# Designing a minibinder against ribulose-phosphate 3-epimerase

The target is ribulose-phosphate 3-epimerase from a flowering plant (Mesangiospermae), and the sequence used may cover only part of the enzyme. The site combines β-strands and loops near both ends of the chain with largely hydrophobic surfaces on neighbouring helices. All structures and binding effects described here come from computation, and none is an experimental result.

Target sequence: MGVTPKIAPSMLSSDFANLASEAQRMLHFGADWLHMDIMDGHFVPNLTIGAPVIESLRKHTKGYLDCHLMVTNPLDYVEPLAKAGASGFTFHVETSKDNWEELIQRIKSHGMTPGVALKPGTPIEEVYPLVEAGNPVEMVLVMTVEPGFGGQKFMPEMMDKVSSLLCYA

Starting binder, 63 residues: MYRVRVYPDGDDDVVVEVDDRTVRLPGPPAENIIFALSELLIAVPVDVDPRRGTRSFTLPRRR

Predicted structure:
Amino acid sequence: MGVTPKIAPSMLSSDFANLASEAQRMLHFGADWLHMDIMDGHFVPNLTIGAPVIESLRKHTKGYLDCHLMVTNPLDYVEPLAKAGASGFTFHVETSKDNWEELIQRIKSHGMTPGVALKPGTPIEEVYPLVEAGNPVEMVLVMTVEPGFGGQKFMPEMMDKVSSLLCYA
Amino acid sequence: MYRVRVYPDGDDDVVVEVDDRTVRLPGPPAENIIFALSELLIAVPVDVDPRRGTRSFTLPRRR
């Protein structure tokens, strides 16, 4: 009936040499989704995983793969991640200002759920067009930690963006 | 509003509480927990660093 929170641990600090067992363990103990941080070393200074890793993981789980694309060119990754078996495709508003309408359409046409993320320093108003569009994103990821590395400090003041978004929508 | 608490418990384990729901994720775990709501999902990451203690906040509830 109502909306329930999903618990989606980030697999960023997992043992990537044993990712399948790490993922199965998280789901067994009650995680709803697996949050997969895909970083290209340019949008953020870290380089993590790509479509081949997602494809390998998919062979070992039916779980919801919530992919977070911290990349400069998200449109290039839509088809590879769809083929790899991603469930959600969340791109950054900071890298999609010129093509977010096409990006959303391509994500949906490949059977994935589109989301949009924003960095702590990005005003929440930048995502308003993507939420109210005729073909909108289905998730907004309000970063309350700086992207790029695990263990970054939670910034509770970013929760004001959540309130603002709910009032707008 | 959902009341959310995220805290480490002993070794590498992470306890996540959302109202009456409790999940214990064994380590080495997510250092960040992402929370999402369906139907205009608004997701927020939360760090789990034992040096910084328990994280508490609320998530909006749609009615």

Substitutions always refer to the binder. Each variant is built on, and compared with, the current lead, initially the starting binder.

1. R21Q, E31L and L40V together are predicted to destabilize the complex severely. In the lead, binder Arg21 forms a salt bridge with target Asp32, and binder Glu31 hydrogen-bonds to target Ser13 and Gly151, while binder Leu40 has no steady partner. The variant cannot be placed reliably, perhaps because it gives up two polar anchors at once.

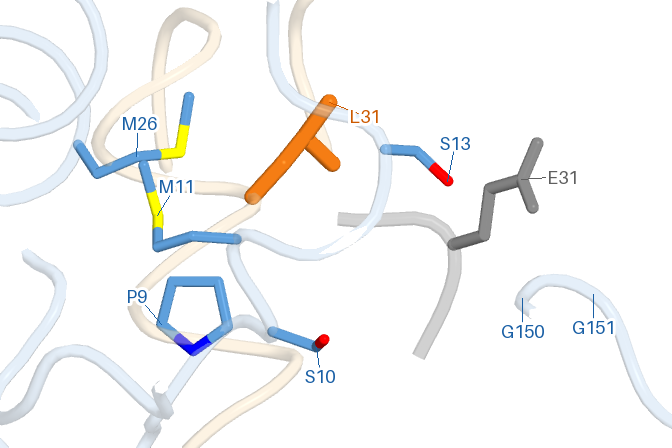
E31L overlaid on the earlier pose, with the old side chain gray, the new one orange and target residues, including Ser13 and Gly151, blue. Throughout, dashed lines are the polar contacts of just the one model drawn; some don't hold up in repeat predictions, and the text doesn't count them.

2. With E31R and I42M, predicted affinity decreases sharply. No dependable binding mode emerges. Arginine reverses the charge facing target Ser13, and flexible methionine replaces a branched side chain lying against target Val162, Leu165 and Leu166. Either could be responsible.

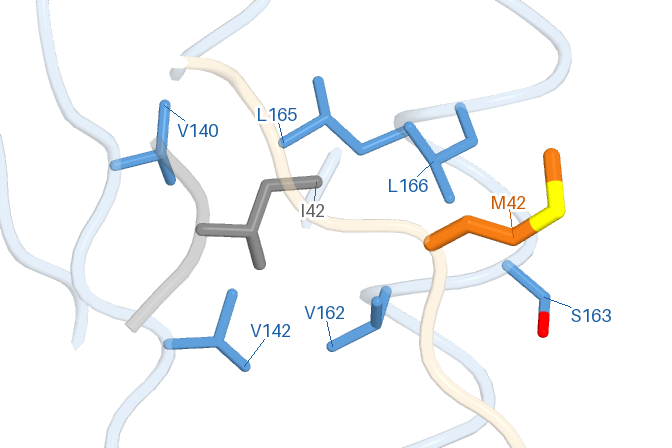
I42M overlaid on the earlier pose, near target Val162, Leu165 and Leu166.

3. For A30T and A43V, the predicted effect is negative. Binder Thr30 keeps its contact with target Pro9 and adds a hydrogen bond to Ser10. Binder Val43, however, retains only target Leu141, losing alanine's contact with Met139 and its backbone bonds to Val140 and Val142. The extra bulk may hold the paired strands apart.

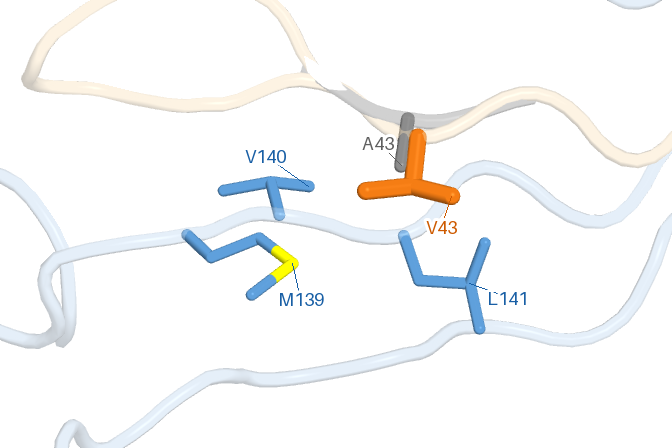
A43V beside target Met139, Val140 and Leu141.

4. V23A, L37Q and R62K are predicted to destabilize the complex. Binder Ala23 still reaches target Ile7 and Gly30, but glutamine at binder position 37 lets go of target Pro5. Binder Lys62 gains a hydrogen bond to the target's Ala169 backbone, which apparently cannot offset the thinner hydrophobic packing.

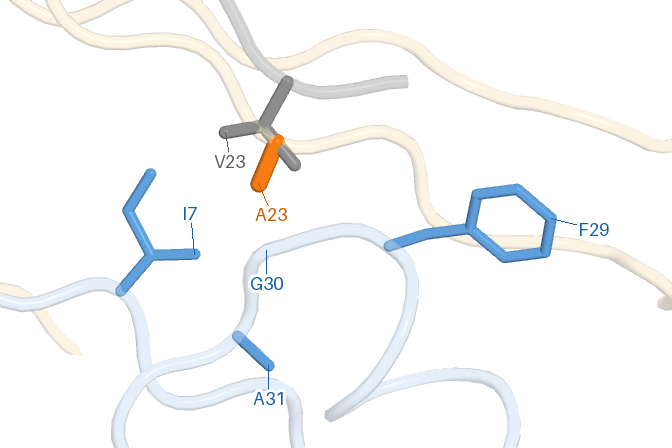
V23A with target Ile7, Phe29, Gly30 and Ala31.

5. Predicted affinity decreases with F35W and P60W. Binder Phe35 rested on target Ile7, and binder Pro60 on target Val162 and Leu166, whereas both tryptophans merely graze the surface. The backbone bond from binder Asn32 to target Ser10 also disappears, suggesting that the large rings fit poorly and disturb their neighbours.

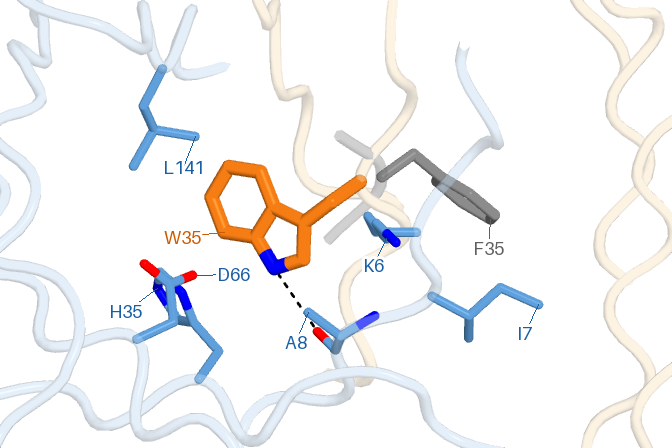
F35W near target Lys6, Ile7, Ala8 and His35.

6. Combining P29M with E31V has a strongly negative predicted effect. The model finds no convincing placement. Binder Pro29 only brushed target Ser13, but its ring may shape the loop, and valine cannot make binder Glu31's side-chain hydrogen bonds. The two contributions cannot be separated.

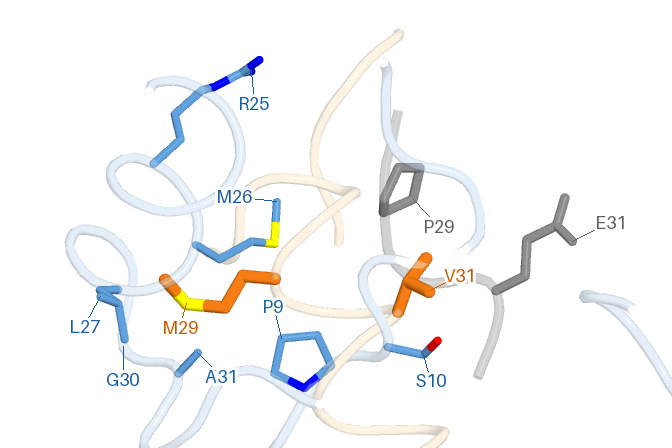
E31V and P29M overlaid on the earlier pose, near target Pro9, Ser10 and Met26.

7. V16L and I42T are predicted to destabilize the complex greatly. Again the binding mode is uncertain. Leucine lengthens the side chain touching target Ile7, while threonine brings a hydroxyl to the nonpolar patch of target Val162, Leu165 and Leu166. Both replacements of binder Ile42 have fared badly, hinting that this patch selects for shape as well as hydrophobicity.

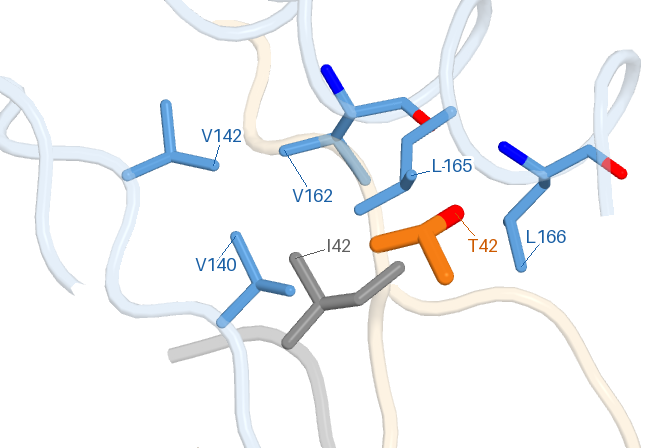
I42T overlaid on the earlier pose, facing target Val162, Leu165 and Leu166.

8. With I34P and A36S, the predicted effect is negative. Binder Ile34 and Ala36 paired through their backbones with target Ala8 and Lys6, respectively, and the variant has no trustworthy pose. Proline lacks an amide hydrogen and distorts β-strands, so broken pairing is a plausible cause.

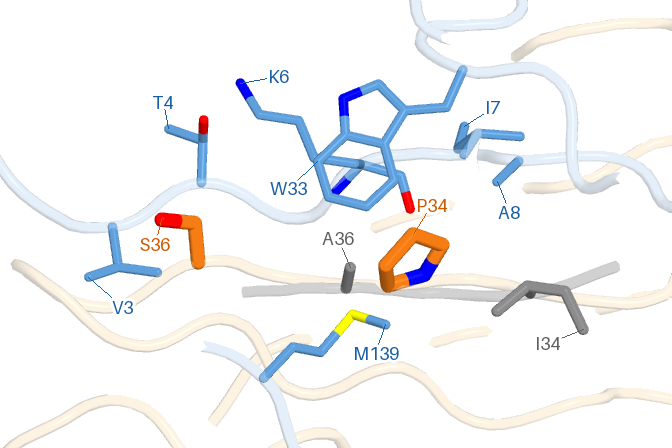
I34P and A36S overlaid on the earlier pose, along target Lys6, Ile7, Ala8 and Trp33.

9. A30H, F35E and P45G make predicted affinity decrease steeply. The original residues lay against target Pro9, Ile7 and the Met143–Thr144 segment, respectively. The variant introduces bulk at the first contact, charge at the second and flexibility at the third. With no reliable pose, their effects cannot be untangled.

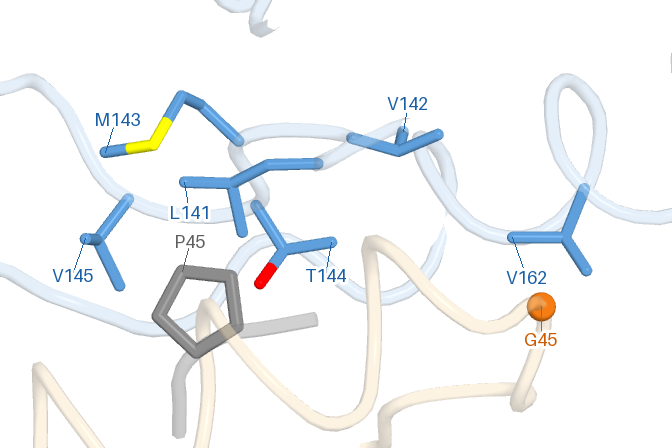
P45G overlaid on the earlier pose, beside target Val142, Met143 and Thr144.

10. The predicted effect of R21W, I34L and A36G is strongly negative. The binder finds no well-defined position. Tryptophan cannot keep the salt bridge to target Asp32, and leucine and glycine favor β-structure less than the residues they replace, which may loosen the pairing with target Ala8 and Lys6.

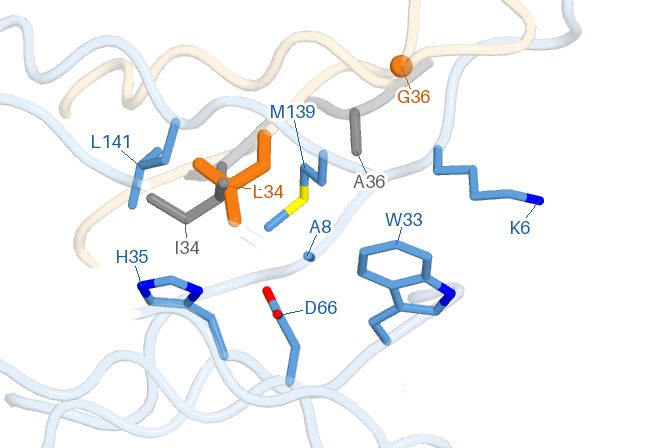
I34L and A36G with target Lys6, Ala8, Trp33 and His35.

11. P26K and P60E leave predicted affinity essentially unchanged. Binder Lys26 stays against target Phe29 and trades packing on Arg25 for a hydrogen bond to it. Binder Glu60 keeps target Leu166 but loses Val162. These loop positions seem able to accommodate charge, but the starting binder remains the lead.

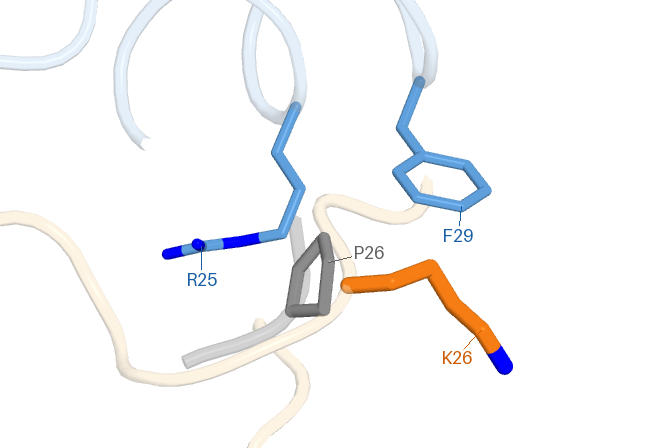
P26K next to target Arg25 and Phe29.

12. E31V, I34V and P45D are predicted to stabilize the complex. Binder Val31 packs against target Pro9 in place of glutamate's polar contacts. Binder Val34 moves from target Ala8 and His35 to Lys6 and Trp33, formerly the partners of binder Ala36, so the strand appears to slide by two residues. Binder Asp45 keeps target Met143 and adds hydrogen bonds to Thr144. E31V also appeared in variant 6, so its effect may depend on context. All three substitutions enter the current lead.

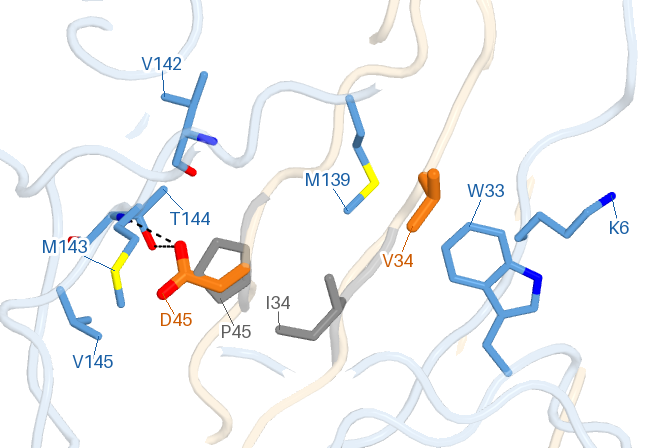
P45D and I34V with target Lys6, Trp33, Met143 and Thr144.

13. With L25D and L41E, predicted affinity decreases drastically. In the new lead, binder Leu25 sits among target Pro9, Met26, Phe29 and Ala31, and binder Leu41 lies on target Trp33 and Met139. No credible pose survives, probably because burying carboxylates in such nonpolar surroundings is costly.

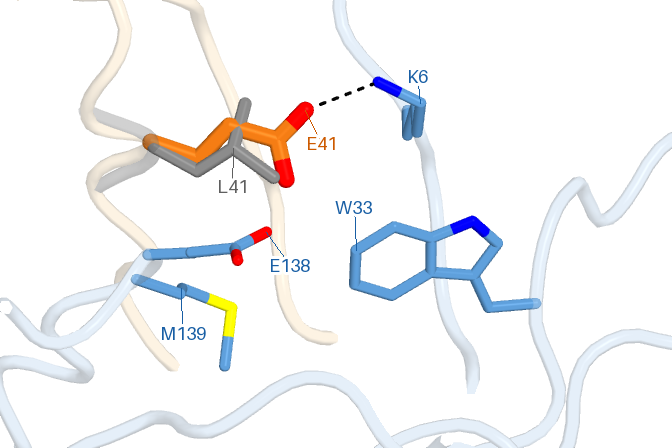
L41E near target Lys6, Trp33, Glu138 and Met139.

14. L25F and L41I are predicted to destabilize the complex substantially. Binder Phe25 keeps all of leucine's partners and adds target Ile7, while binder Ile41 retains its backbone bonds but loses target Trp33. Binder Pro26 and Pro28 both lose target Met26, so the ring may displace that loop. The contacts alone do not explain so large a penalty.

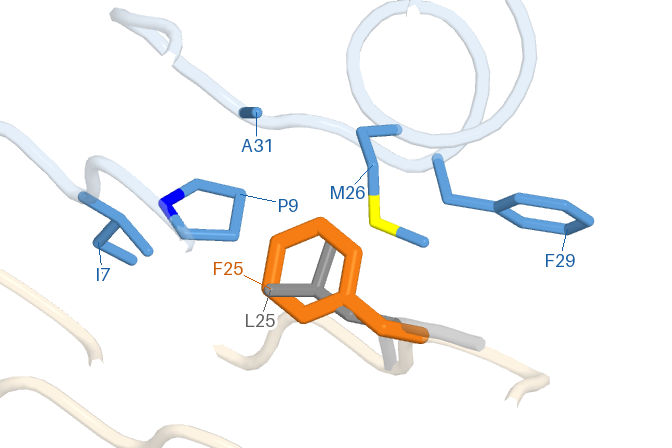
L25F among target Ile7, Pro9, Met26, Phe29 and Ala31.

15. F35S and R52T have a negative predicted effect. Binder Phe35 now bridges target Pro5 and Val162, and serine reaches neither. Binder Arg52 had only a glancing contact with target Gln152, which threonine drops. Removing the aromatic bridge is the likelier cause, though it is not tested alone.

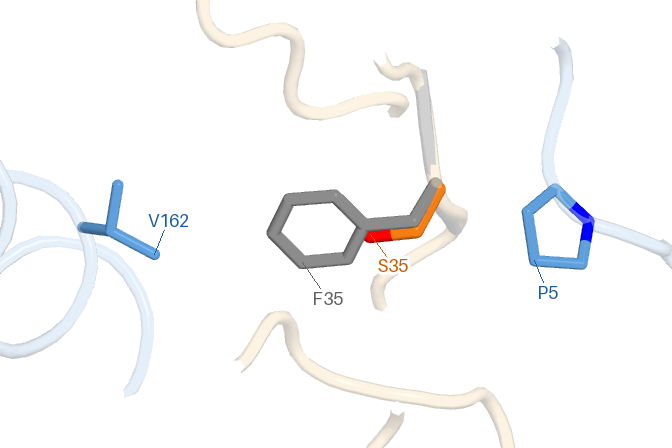
F35S with target Pro5 and Val162.

16. Predicted affinity decreases heavily with L25R, P26A and L40E. Binder Arg25 and Ala26 keep only a faint contact with target Met26. Binder Leu40 was nestled against target Val131 and Glu138–Val140, but glutamate just skims Leu166. The whole pose shifts, consistent with two hydrophobic anchors rejecting charged replacements.

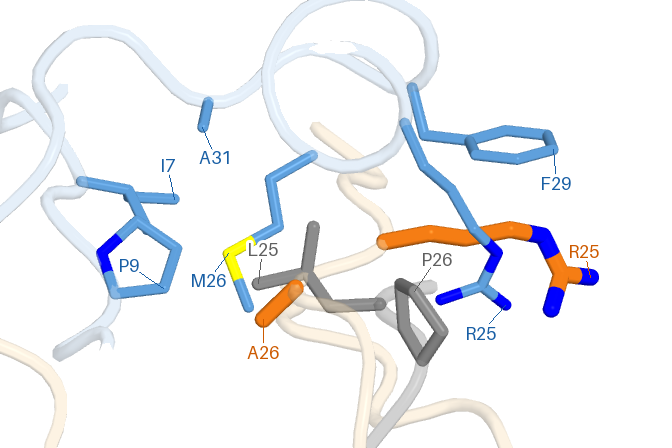
L25R and P26A near target Pro9, Arg25, Met26 and Phe29.

17. For L37G and D45N, the predicted effect is positive. Binder Gly37 gives up most of leucine's contact with target Leu166, but binder Ile42 gains that residue and binder Leu40 gains target Leu165. Binder Asn45 keeps target Met143 and a hydrogen bond to Thr144, and adds backbone pairing with Val142. A more pliable loop and a neutral strand end may both help. This variant becomes the current lead.

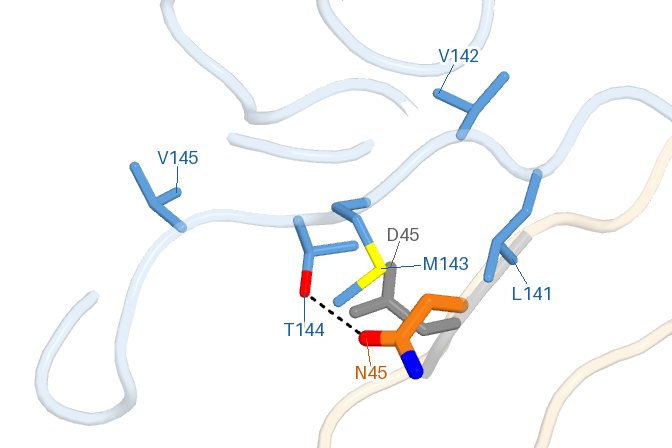
D45N alongside target Val142, Met143 and Thr144.

18. Y2R, A30E and L40P are predicted to destabilize the complex. Binder Arg2 keeps target Pro5 but loses Thr4. Binder Glu30 preserves the backbone bond to target Ser10, yet brings its charge close to target Asp37. Binder Pro40 holds most of leucine's contacts but misses target Leu165. Repulsion and reduced packing could each contribute.

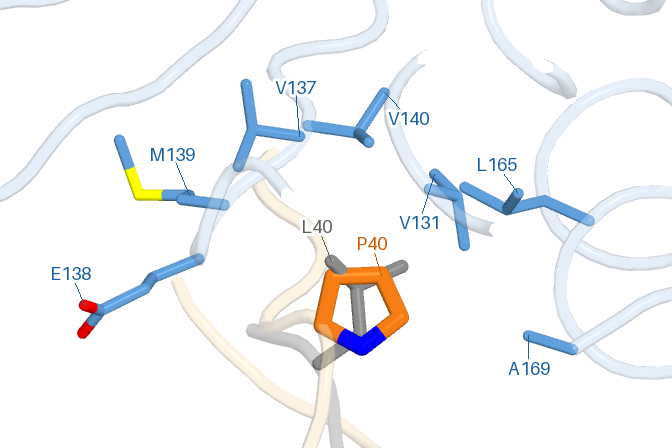
L40P with target Val131, Met139, Val140 and Leu165.

19. With Y2P and T22V, predicted affinity increases. Binder Pro2 touches target Pro5 and loses Thr4, while binder position 22 has no steady target contact before or after. Elsewhere, the binder's Val18, Leu59 and Pro60 pick up target Ile7, Pro5 and Val162, respectively. The benefit may be indirect, with valine favoring the binder's own strand and proline stiffening its N-terminus. Both are carried forward.

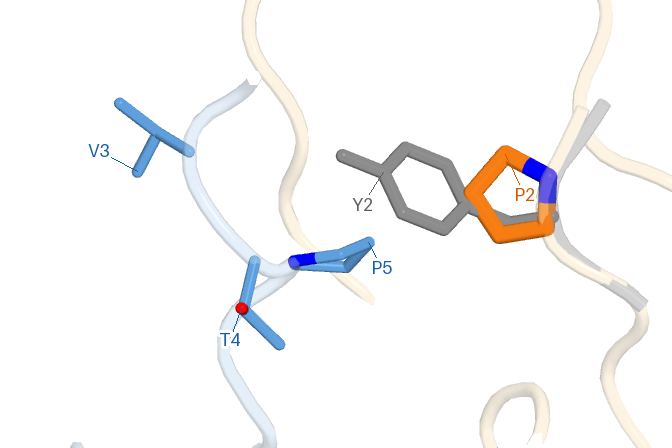
Y2P beside target Val3, Thr4 and Pro5.

Variant 19 is the best design of the run, carrying Y2P, T22V, E31V, I34V, L37G and P45N relative to the start. Its predicted binding is much stronger than the starting binder's, and its interface is modelled with confidence.

Final binder: MPRVRVYPDGDDDVVVEVDDRVVRLPGPPAVNIVFAGSELLIAVNVDVDPRRGTRSFTLPRRR

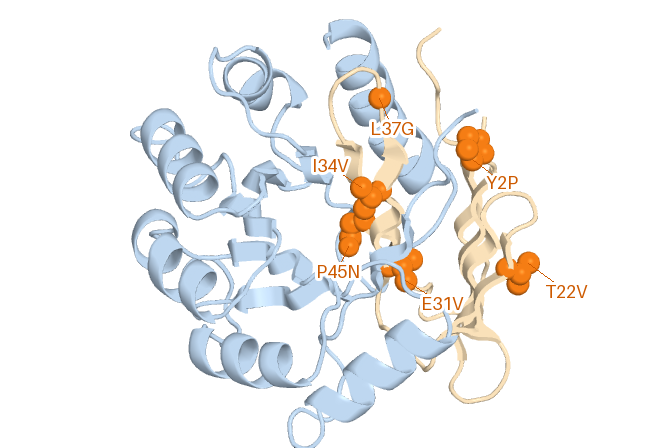
The whole final complex, with the target pale blue, the binder pale orange and side chains that differ from the start as orange spheres.

The predictions favor a binder that pairs with two target strands. Binder Ala30, Asn32 and Val34 bond to the backbone of target Ser10, Ala8 and Lys6, while binder Leu41, Ala43 and Asn45 pair with target Glu138, Val140 and Val142. The preferred side chains here are valine at binder positions 31 and 34, leucine at 41, small alanine at 30 and 43, and neutral, polar asparagine at 45.

Around these strands, the model favors closely fitted hydrophobic residues: binder Leu25 against target Pro9, Met26 and Phe29; binder Phe35 between target Pro5 and Val162; and binder Leu40 and Ile42 against the target helix bearing Leu165. Binder Arg21 supplies a salt bridge to target Asp32, and binder positions 26 and 60 appear more tolerant.

The predictions argue against charge at the hydrophobic anchors, larger rings at binder positions 25 and 35, proline within the paired strands, and an acidic side chain near target Asp37. Because every variant changes several residues, these preferences remain inferences from combinations.